Nanobody mutants against an actinomycete short-chain dehydrogenase

An aspartate stands out among the alanines of one helix on the target, an NAD(P)-dependent dehydrogenase of the short-chain alcohol dehydrogenase family from Actinomycetes. That helix, a neighbouring strand and nearby loops with further acidic residues make up the site. No binding has been measured, and every structure and outcome here is a computed prediction.

Target sequence: MTGRFANHTVLVIGGTHRLGAAIAAAADAEDAHVTVASHAPRDESTVRIDLRDEASVAAAAQRIGPIDHLISTASMTYSAPIREMELSRVQEAIAAKITGPLLLAKHFQIRQSLTLFSGQVAWRPGSGTYATGITNGAIAFAAQHLAAELAPVRVNAISPGIIDSGLWDARGAEKAAFLTAAASRTLVGSTGTVQDIVDAVLWIMSAPFFTGETLRVDGGRR

Starting nanobody: QLQLVETGGGLVKPGGSLRLSCVVSGFSSGLKSMAWVRQAPGKELEWVSTIDGQTGSTYYEDSVRGRFTISTDNAKNTLYLQMSSLKPEDTAVYYCARPLNRLSPRGFILGPWGQGTQVTVSS

Structure prediction before any mutation:
């Protein structure tokens, strides 16, 4: 059986971390040729991309060359009471999550799709989450504007809700209570899994009539 | 889901030999490229060898070149590592893994997902 992405080239930024690694694994299982990148690679098997550093993005784009699909799972969160805000932390989030996607679009030759990551706090503010929420919201708008700029290349964002991070290791004592509370705040009555997000990403990569959108995969979080 | 089961480890004396096996399932189109990695006590994961599923080309970490041989049996979805001239520094848990990254023959090691198999080289 030939995989859905046979002969496609795929770049996963943040591909060394749990969600990005799962996306990379799933694309590989569907016959993609996958490259992974991170802002702090441990060796030459990963490509360095720091979204705050244009030179790193440009160098990676030159080394990698044209790609079919780019998935950026790069995340930068910052929470603090507003009166304790550290400007430099907010500026780092802006660089990584607002200007970073623009640098990807500027330097990479993307043939088919660009997938960005937002998050539920863009629509559901928590206490002290303004920097994360605003930058996640900016990613949703970046998907709209970059879809127009890069047409016919499709550009979308995924906005995950609370995902069960456990590869079950009996964290049921304290994690079970947290996940139960998170589940009660969703319309479907459960938290999400890494697989729920992976499935959405792979669908978006192949969906020819879906662009400029943010897909909220959050169980109907209220 | 990708499943990897490693076997064949054990206790051997320096200069001895072992053959490791890894049975793989969960790929759409067979084994493709596969790798062996290892982790010695207190150390980070170390790449050992890769076999390219398309060309059959093999690649080895310098310290094992000439002593270890990677191979596959696609009919059985099984990856092998034939180890000879074993040294105490080869003592580690060995895992089979999936190499990603089209820019490097070693690849980014996706995994390990199995329990691994212990190799101990000791007098």
């Amino acid at each position: 059986m030939t995989g859905r992405f046979a002969n496609h080239t795929v770049l996963v930024i943040g591909g060394t971390h749990r969600l990005g690694a799962a996306i990379a694994a799933a694309a590989d299982a569907e016959d993609a040729h996958v490259t992974v990148a991170s802002h702090a690679p441990r060796d030459e098997s990963t490509v360095r991309i720091d979204l705050r550093d244009e030179a790193s993005v440009a160098a990676a784009a030159q080394r990698i060359g044209p790609i079919d699909h780019l998935i950026s799972t790069a995340s930068m969160t910052y929470s603090a009471p507003i009166r304790e805000m550290e400007l430099s932390r907010v500026q780092e989030a802006i660089a990584a999550k607002i200007t970073g996607p623009l640098l990807l679009a500027k330097h990479f030759q993307i043939r088919q799709s660009l997938t960005l990551f937002s998050g539920q706090v863009a629509w559901r503010p928590g206490s002290g989450t303004y920097a994360t929420g605003i930058t996640n919201g900016a990613i949703a708008f970046a998907a709209q504007h970059l879809a127009a700029e890069l047409a016919p290349v499709r550009v979308n964002a995924i906005s995950p809700g609370i995902i069960d991070s456990g590869l079950w290791d009996a964290r049921g004592a304290e994690k079970a209570a947290f996940l139960t509370a998170a589940a009660s705040r969703t319309l479907v009555g459960s938290t999400g899994t890494v697989q729920d997000i992976v499935d959405a990403v792979l669908w978006i990569m192949s969906a020819p009539f879906f662009t400029g959108e943010t897909l909220r995969v959050d169980g109907g979080r209220r | 889901q990708l499943q990897l089961v490693e076997t064949g480890g054990g206790l051997v004396k320096p200069g001895g030999s072992l053959r490791l096996s890894c049975v793989v399932s969960g790929f759409s189109s067979g084994l493709k490229s596969m790798a062996w990695v290892r982790q010695a006590p207190g150390k980070e994961l170390e790449w050992v060898s890769t076999i390219d599923g398309q060309t059959g080309s093999t690649y080895y970490e310098d310290s094992v070149r000439g002593r270890f041989t990677i191979s596959t049996d696609n009919a059985k979805n099984t990856l092998y590592l034939q180890m000879s001239s074993l040294k105490p520094e080869d003592t580690a848990v060995y895992y089979c893994a999936r190499p990603l990254n089209r820019l490097s023959p070693r690849g980014f090691i996706l995994g390990p997902w199995g329990q691994g198999t212990q190799v101990t080289v000791s007098s």

Numbering is sequential along each chain, not by an antibody scheme. The aspartate is target Asp28, and the nanobody meets the site mainly through its CDR1 and CDR3 loops. Each mutant is made from and compared with the current lead, initially the starting nanobody.

1. The R98A mutant shows far poorer predicted binding. In the current lead, Arg98 of CDR3 lies against target Asp28 and forms a salt bridge with it. Alanine has neither the reach nor the charge for this, and the mutant has no reliable placement on the target. Loss of the ion pair is the likely cause, and Arg98 stays.

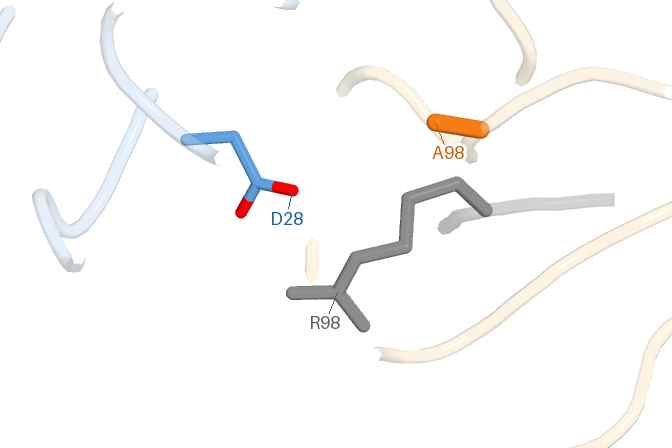
R98A beside target Asp28, with the old side chain in gray, the new one in orange and the target residue in blue. Only one of the repeated predictions is pictured each time, with dashes for its possible hydrogen bonds; the description keeps to bonds found in a majority of the models.

2. Following K32R in CDR1 with N101D and R102N in CDR3, the complex is predicted to be more stable. Binder Arg32 keeps the lysine's salt bridge and backbone hydrogen bond to target Asp28, adds a bond to the backbone of target Ala32, and rests against target Asp31 where lysine formed a salt bridge. Binder Asp101 only grazes target Val34, giving up the asparagine's bonds to the Val34 and Ser45 backbones. Binder position 102 leaves target Thr9 and Ile64 to sit on Thr35 and hydrogen-bond to the backbones of Val36 and Ser45. Binder Leu100 and Leu110 also gain contact with target Val36 and Ala24, respectively. No single mutation can be credited, and all three pass into the current lead.

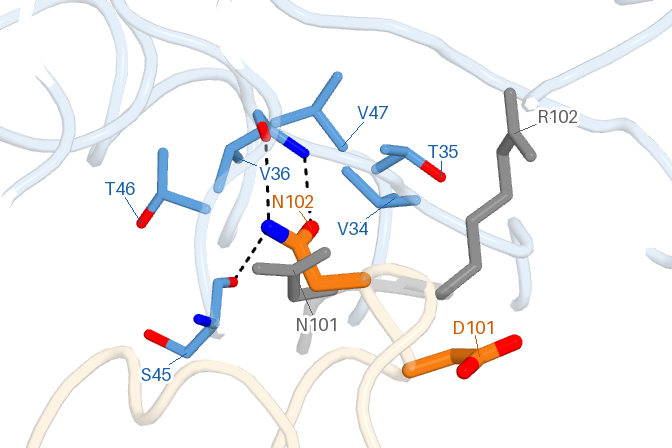
R102N and N101D near target Val34, Thr35, Val36 and Ser45, with the old binder laid onto the new pose.

3. Following N102R, the nanobody is expected to bind far more weakly. Binder Asn102 fits against target Thr35 and bonds to the nearby backbone, whereas with arginine restored no dependable complex emerges. This reversion isolates position 102 and suggests that a short amide suits the spot better than a long cation. The current lead stands.

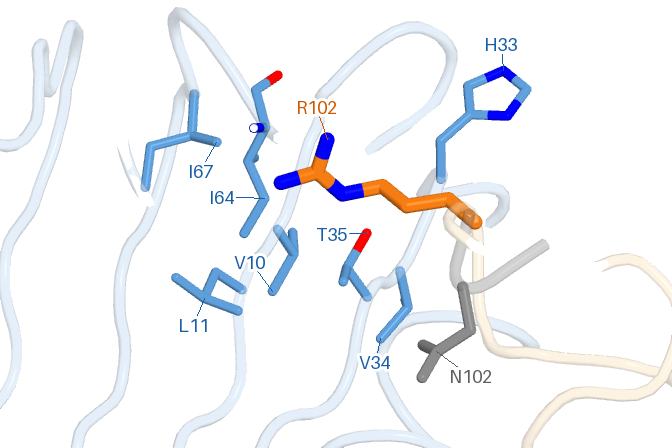
N102R overlaid on the earlier pose, near target Val10, His33, Thr35 and Ile64.

4. The mutation R98K is made, and the predicted outcome is a steep decline in binding. Lysine preserves the charge that binder Arg98 offers target Asp28, yet the nanobody's position becomes uncertain. Charge alone seems insufficient: arginine's longer reach and flat guanidinium, which can engage both oxygens of a carboxylate, probably matter too. Arginine is retained.

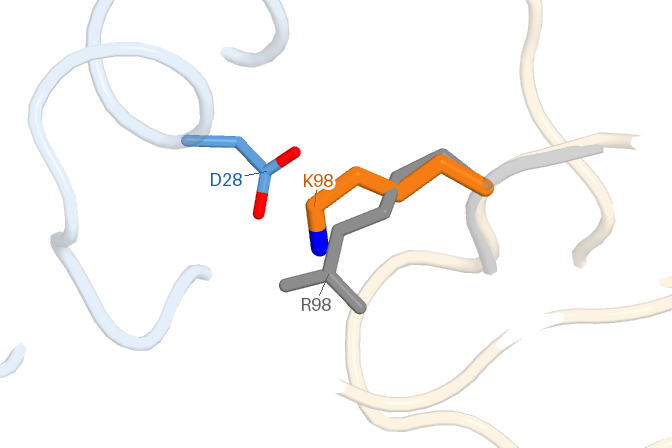
R98K overlaid on the earlier pose, beside target Asp28.

5. The R98Y mutant shows much poorer computed binding. Tyrosine is large and flat enough to offer some packing, but it cannot replace the salt bridge to target Asp28, and no convincing binding mode results. Bulk without charge appears to be no substitute either, so the mutation is dropped.

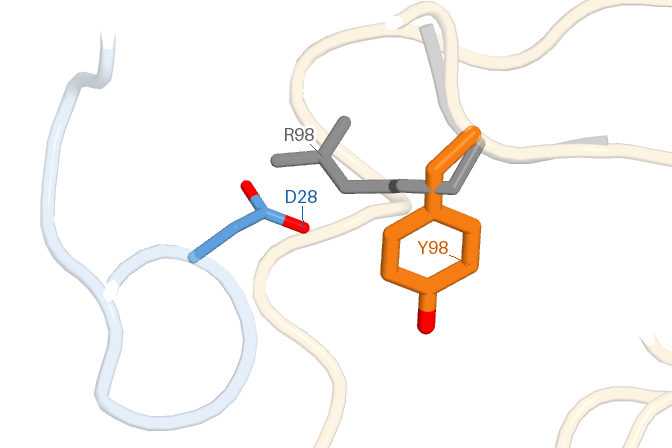
R98Y overlaid on the earlier pose, beside target Asp28.

6. Following S104R, the modelled complex is less stable. Ser104 of CDR3 only brushes target Glu44 and Ser45. Arginine lies against both, with a salt bridge to Glu44 and a hydrogen bond to its backbone, while binder Ser29 gains a bond to target Asp31. These added contacts do not explain the decline, though ordering and desolvating a long side chain may cost more than they return. Ser104 stays.

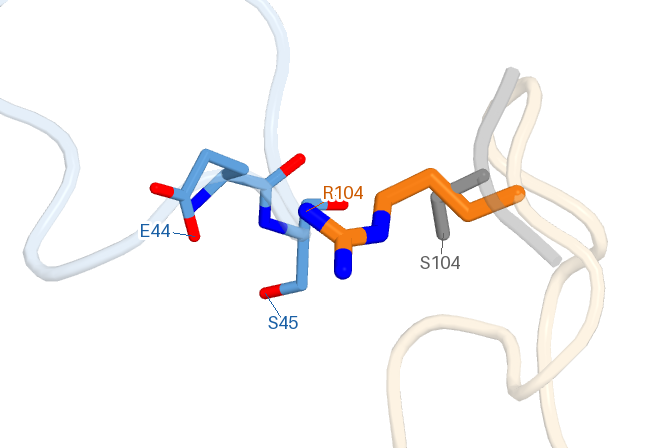
S104R with target Glu44 and Ser45.

7. Following P99A, the nanobody is predicted to bind more strongly. Neither proline nor alanine at this CDR3 position keeps a steady contact with the target. The difference appears at binder Leu110, which trades contact with target Ala24 for Asp28. Removing the proline ring frees the backbone next to binder Arg98 and may let the loop settle more favorably. Ala99 joins the current lead.

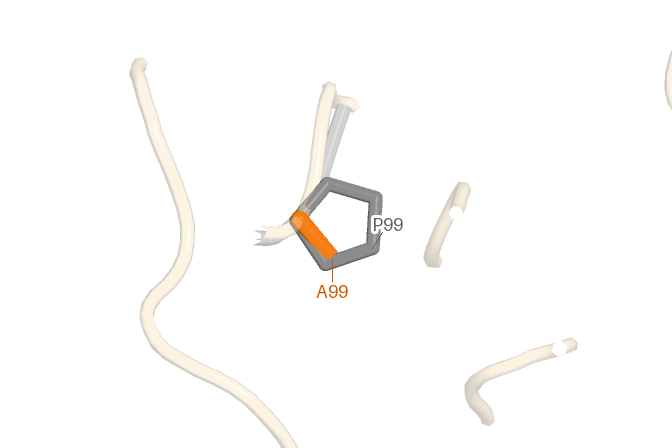
P99A, with no target residue close enough to be drawn.

8. N102R is made again, now alongside Ala99, and the outcome is a large fall in predicted binding. The asparagine's contacts with target Thr35, Val36 and Ser45 disappear, and arginine finds no lasting partner. Binder Phe27 and Ser28 pick up contacts with target Ala29, and binder Leu110 shifts from target Asp28 back to Ala24, evidently without compensating. Asn102 is kept.

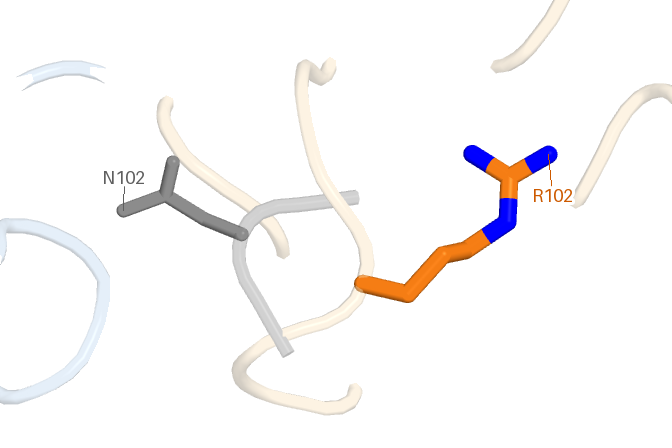
N102R with the old binder laid onto the new pose and no target residue near enough to draw.

9. The S104N mutant shows essentially unchanged predicted binding. Where the binder's serine makes only glancing contact, asparagine hydrogen-bonds to the backbone of target Glu44 and leans on Ser45. As with arginine here, extra contact with this target loop brings no evident benefit. The current lead keeps serine.

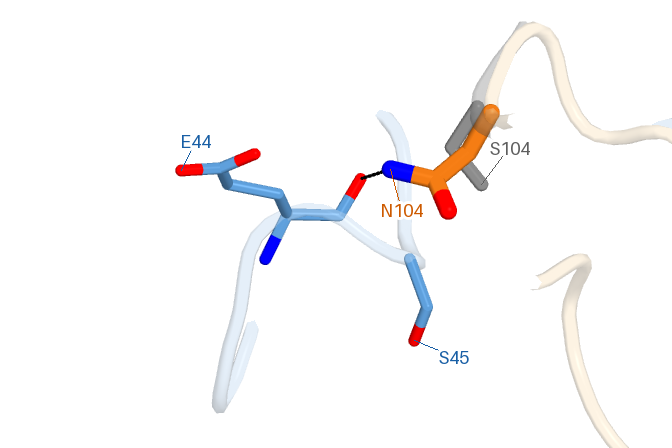
S104N with target Glu44 and Ser45.

10. Following F108L, the complex is computed to be far less stable. Phe108 of CDR3 spans target Thr16 and Val36, but leucine reaches only Val36, and binder Leu110 loses its contact with target Asp28. Since leucine is also hydrophobic, the size and flat face of the ring are probably what this patch requires. Phenylalanine remains.

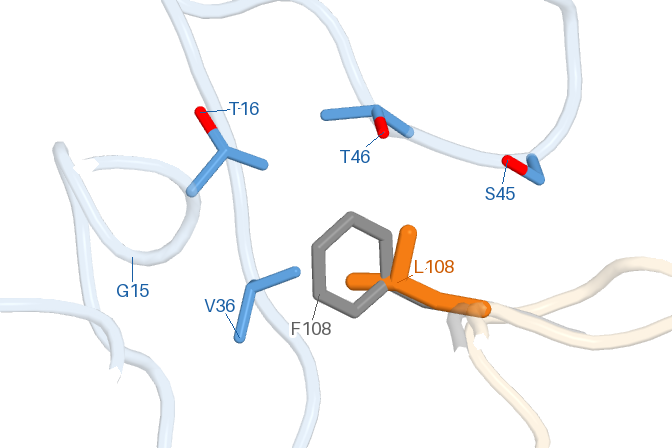
F108L among target Gly15, Thr16, Val36, Ser45 and Thr46.

11. Following N102M, the nanobody is expected to bind much more weakly. Methionine cannot donate hydrogen bonds as an amide does, and it is longer than the asparagine that fits beside target Thr35, Val36 and Ser45. The mutant has no well-defined position on the target, consistent with a preference for a compact polar group. It is set aside.

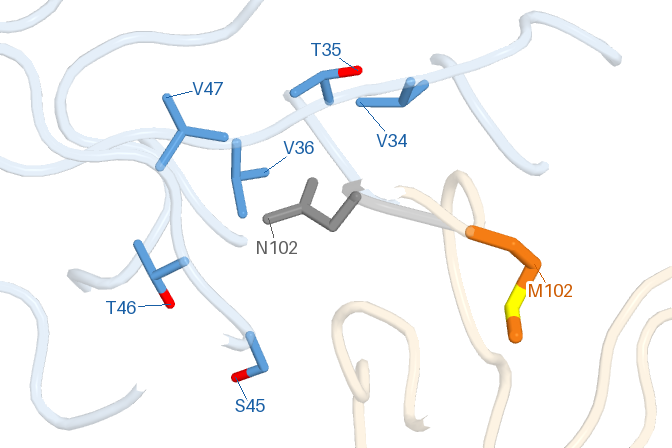
N102M overlaid on the earlier pose, near target Val34, Thr35, Val36 and Ser45.

12. The binder receives F108G, and the modelled outcome is a sharp decline in binding. Glycine removes the side chain that covers target Thr16 and Val36, and no trustworthy arrangement of the complex remains. Added loop flexibility may contribute, but the leucine result already points to lost packing. The current lead is unchanged.

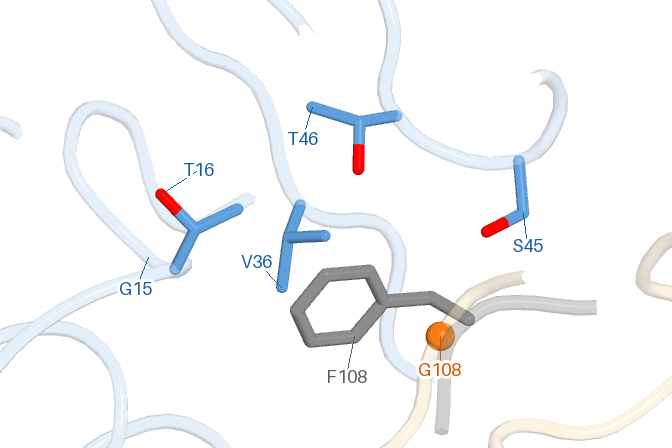
F108G among target Gly15, Thr16, Val36, Ser45 and Thr46.

13. The mutant combining R98P, N102Y and R106Y in CDR3 shows far poorer predicted binding. It removes the salt bridges from binder Arg98 to target Asp28 and from binder Arg106 to target Asp43, and puts a bulky ring in place of the amide beside target Thr35. The nanobody cannot be placed with confidence. Positions 98 and 102 are each sensitive alone, so the effect of R106Y cannot be separated. None of the three is kept.

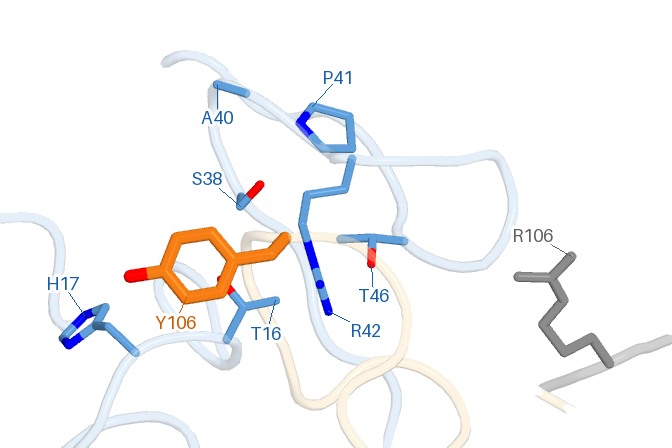
R106Y overlaid on the earlier pose, near target Thr16, His17, Pro41 and Arg42.

14. Following D101N, the predicted complex is more stable. Neither residue at this CDR3 position touches the target consistently, so the effect looks indirect. Binder Leu2 and Phe27 now close on target Ala29, and binder Ser28 makes a backbone-to-backbone hydrogen bond with it. Meanwhile binder Asn102 loses its packing on target Thr35 and its bonds to the Val36 and Ser45 backbones, so those particular contacts appear dispensable. Removing a negative charge near an acidic surface plausibly helps. Asn101, the starting residue, returns to the current lead.

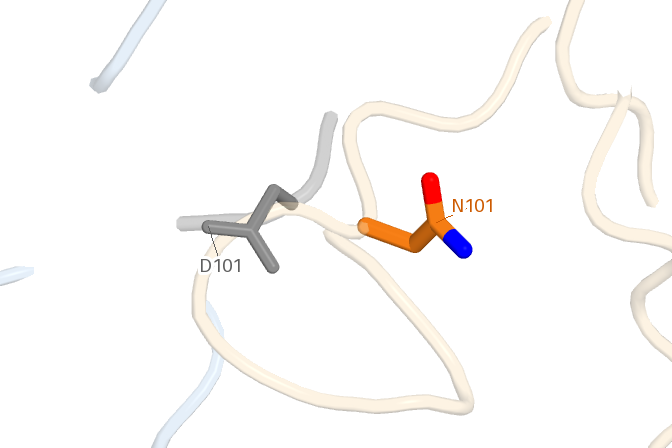
D101N, with no target residue close enough to be drawn.

15. Following R32S, the nanobody is predicted to bind more weakly. Arg32 of CDR1 forms a salt bridge with target Asp28, lies along Asp31, and hydrogen-bonds to His33 and the backbones of Asp28 and Ala32. Serine sustains none of these contacts, presumably because it is short and uncharged. Arg32 stays.

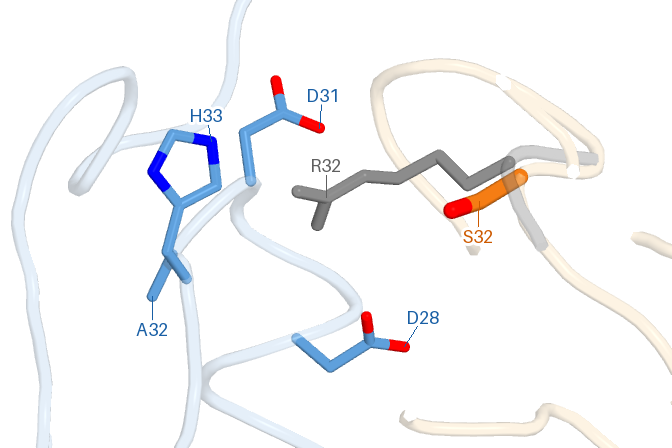
R32S with target Asp28, Asp31, Ala32 and His33.

The best design overall is mutant 14. It differs from the start by K32R, P99A and R102N, and it has far better predicted binding and a confidently modelled interface.

Final nanobody: QLQLVETGGGLVKPGGSLRLSCVVSGFSSGLRSMAWVRQAPGKELEWVSTIDGQTGSTYYEDSVRGRFTISTDNAKNTLYLQMSSLKPEDTAVYYCARALNNLSPRGFILGPWGQGTQVTVSS

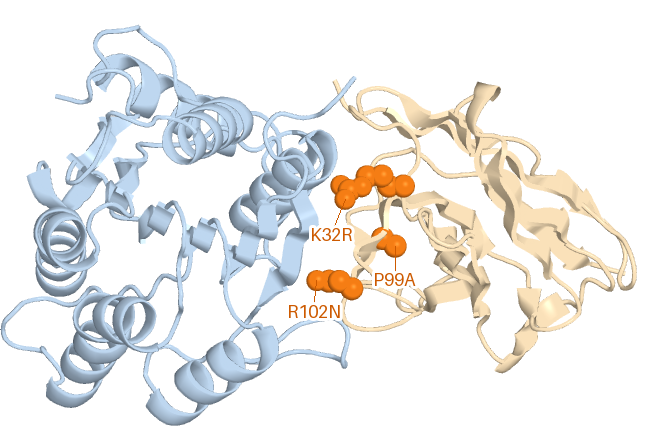
The whole final complex, with the target pale blue, the binder pale orange and the side chains that differ from the start as orange spheres.

The predictions favor a binder that meets target Asp28 with arginines at positions 98 and 32. Position 98 is especially demanding, since even lysine falls far short. They also favor phenylalanine at binder position 108, covering target Thr16, Val36, Ser45 and Thr46, and a compact polar asparagine at 102, which hydrogen-bonds to target Thr35 in the final model. Around these, binder Leu100 and Leu110 pack against the target helix, CDR1 engages target Ala29, and binder Arg106 pairs with target Asp43, although none of these contacts is probed alone.

Away from direct contact, the predictions prefer alanine to proline at binder position 99 and neutral asparagine to aspartate at 101, while serine suffices at 104. They argue against replacing Arg98, shrinking the side chains at 32 or 108, and placing long side chains at 102 or an arginine at 104, even though the latter adds a salt bridge.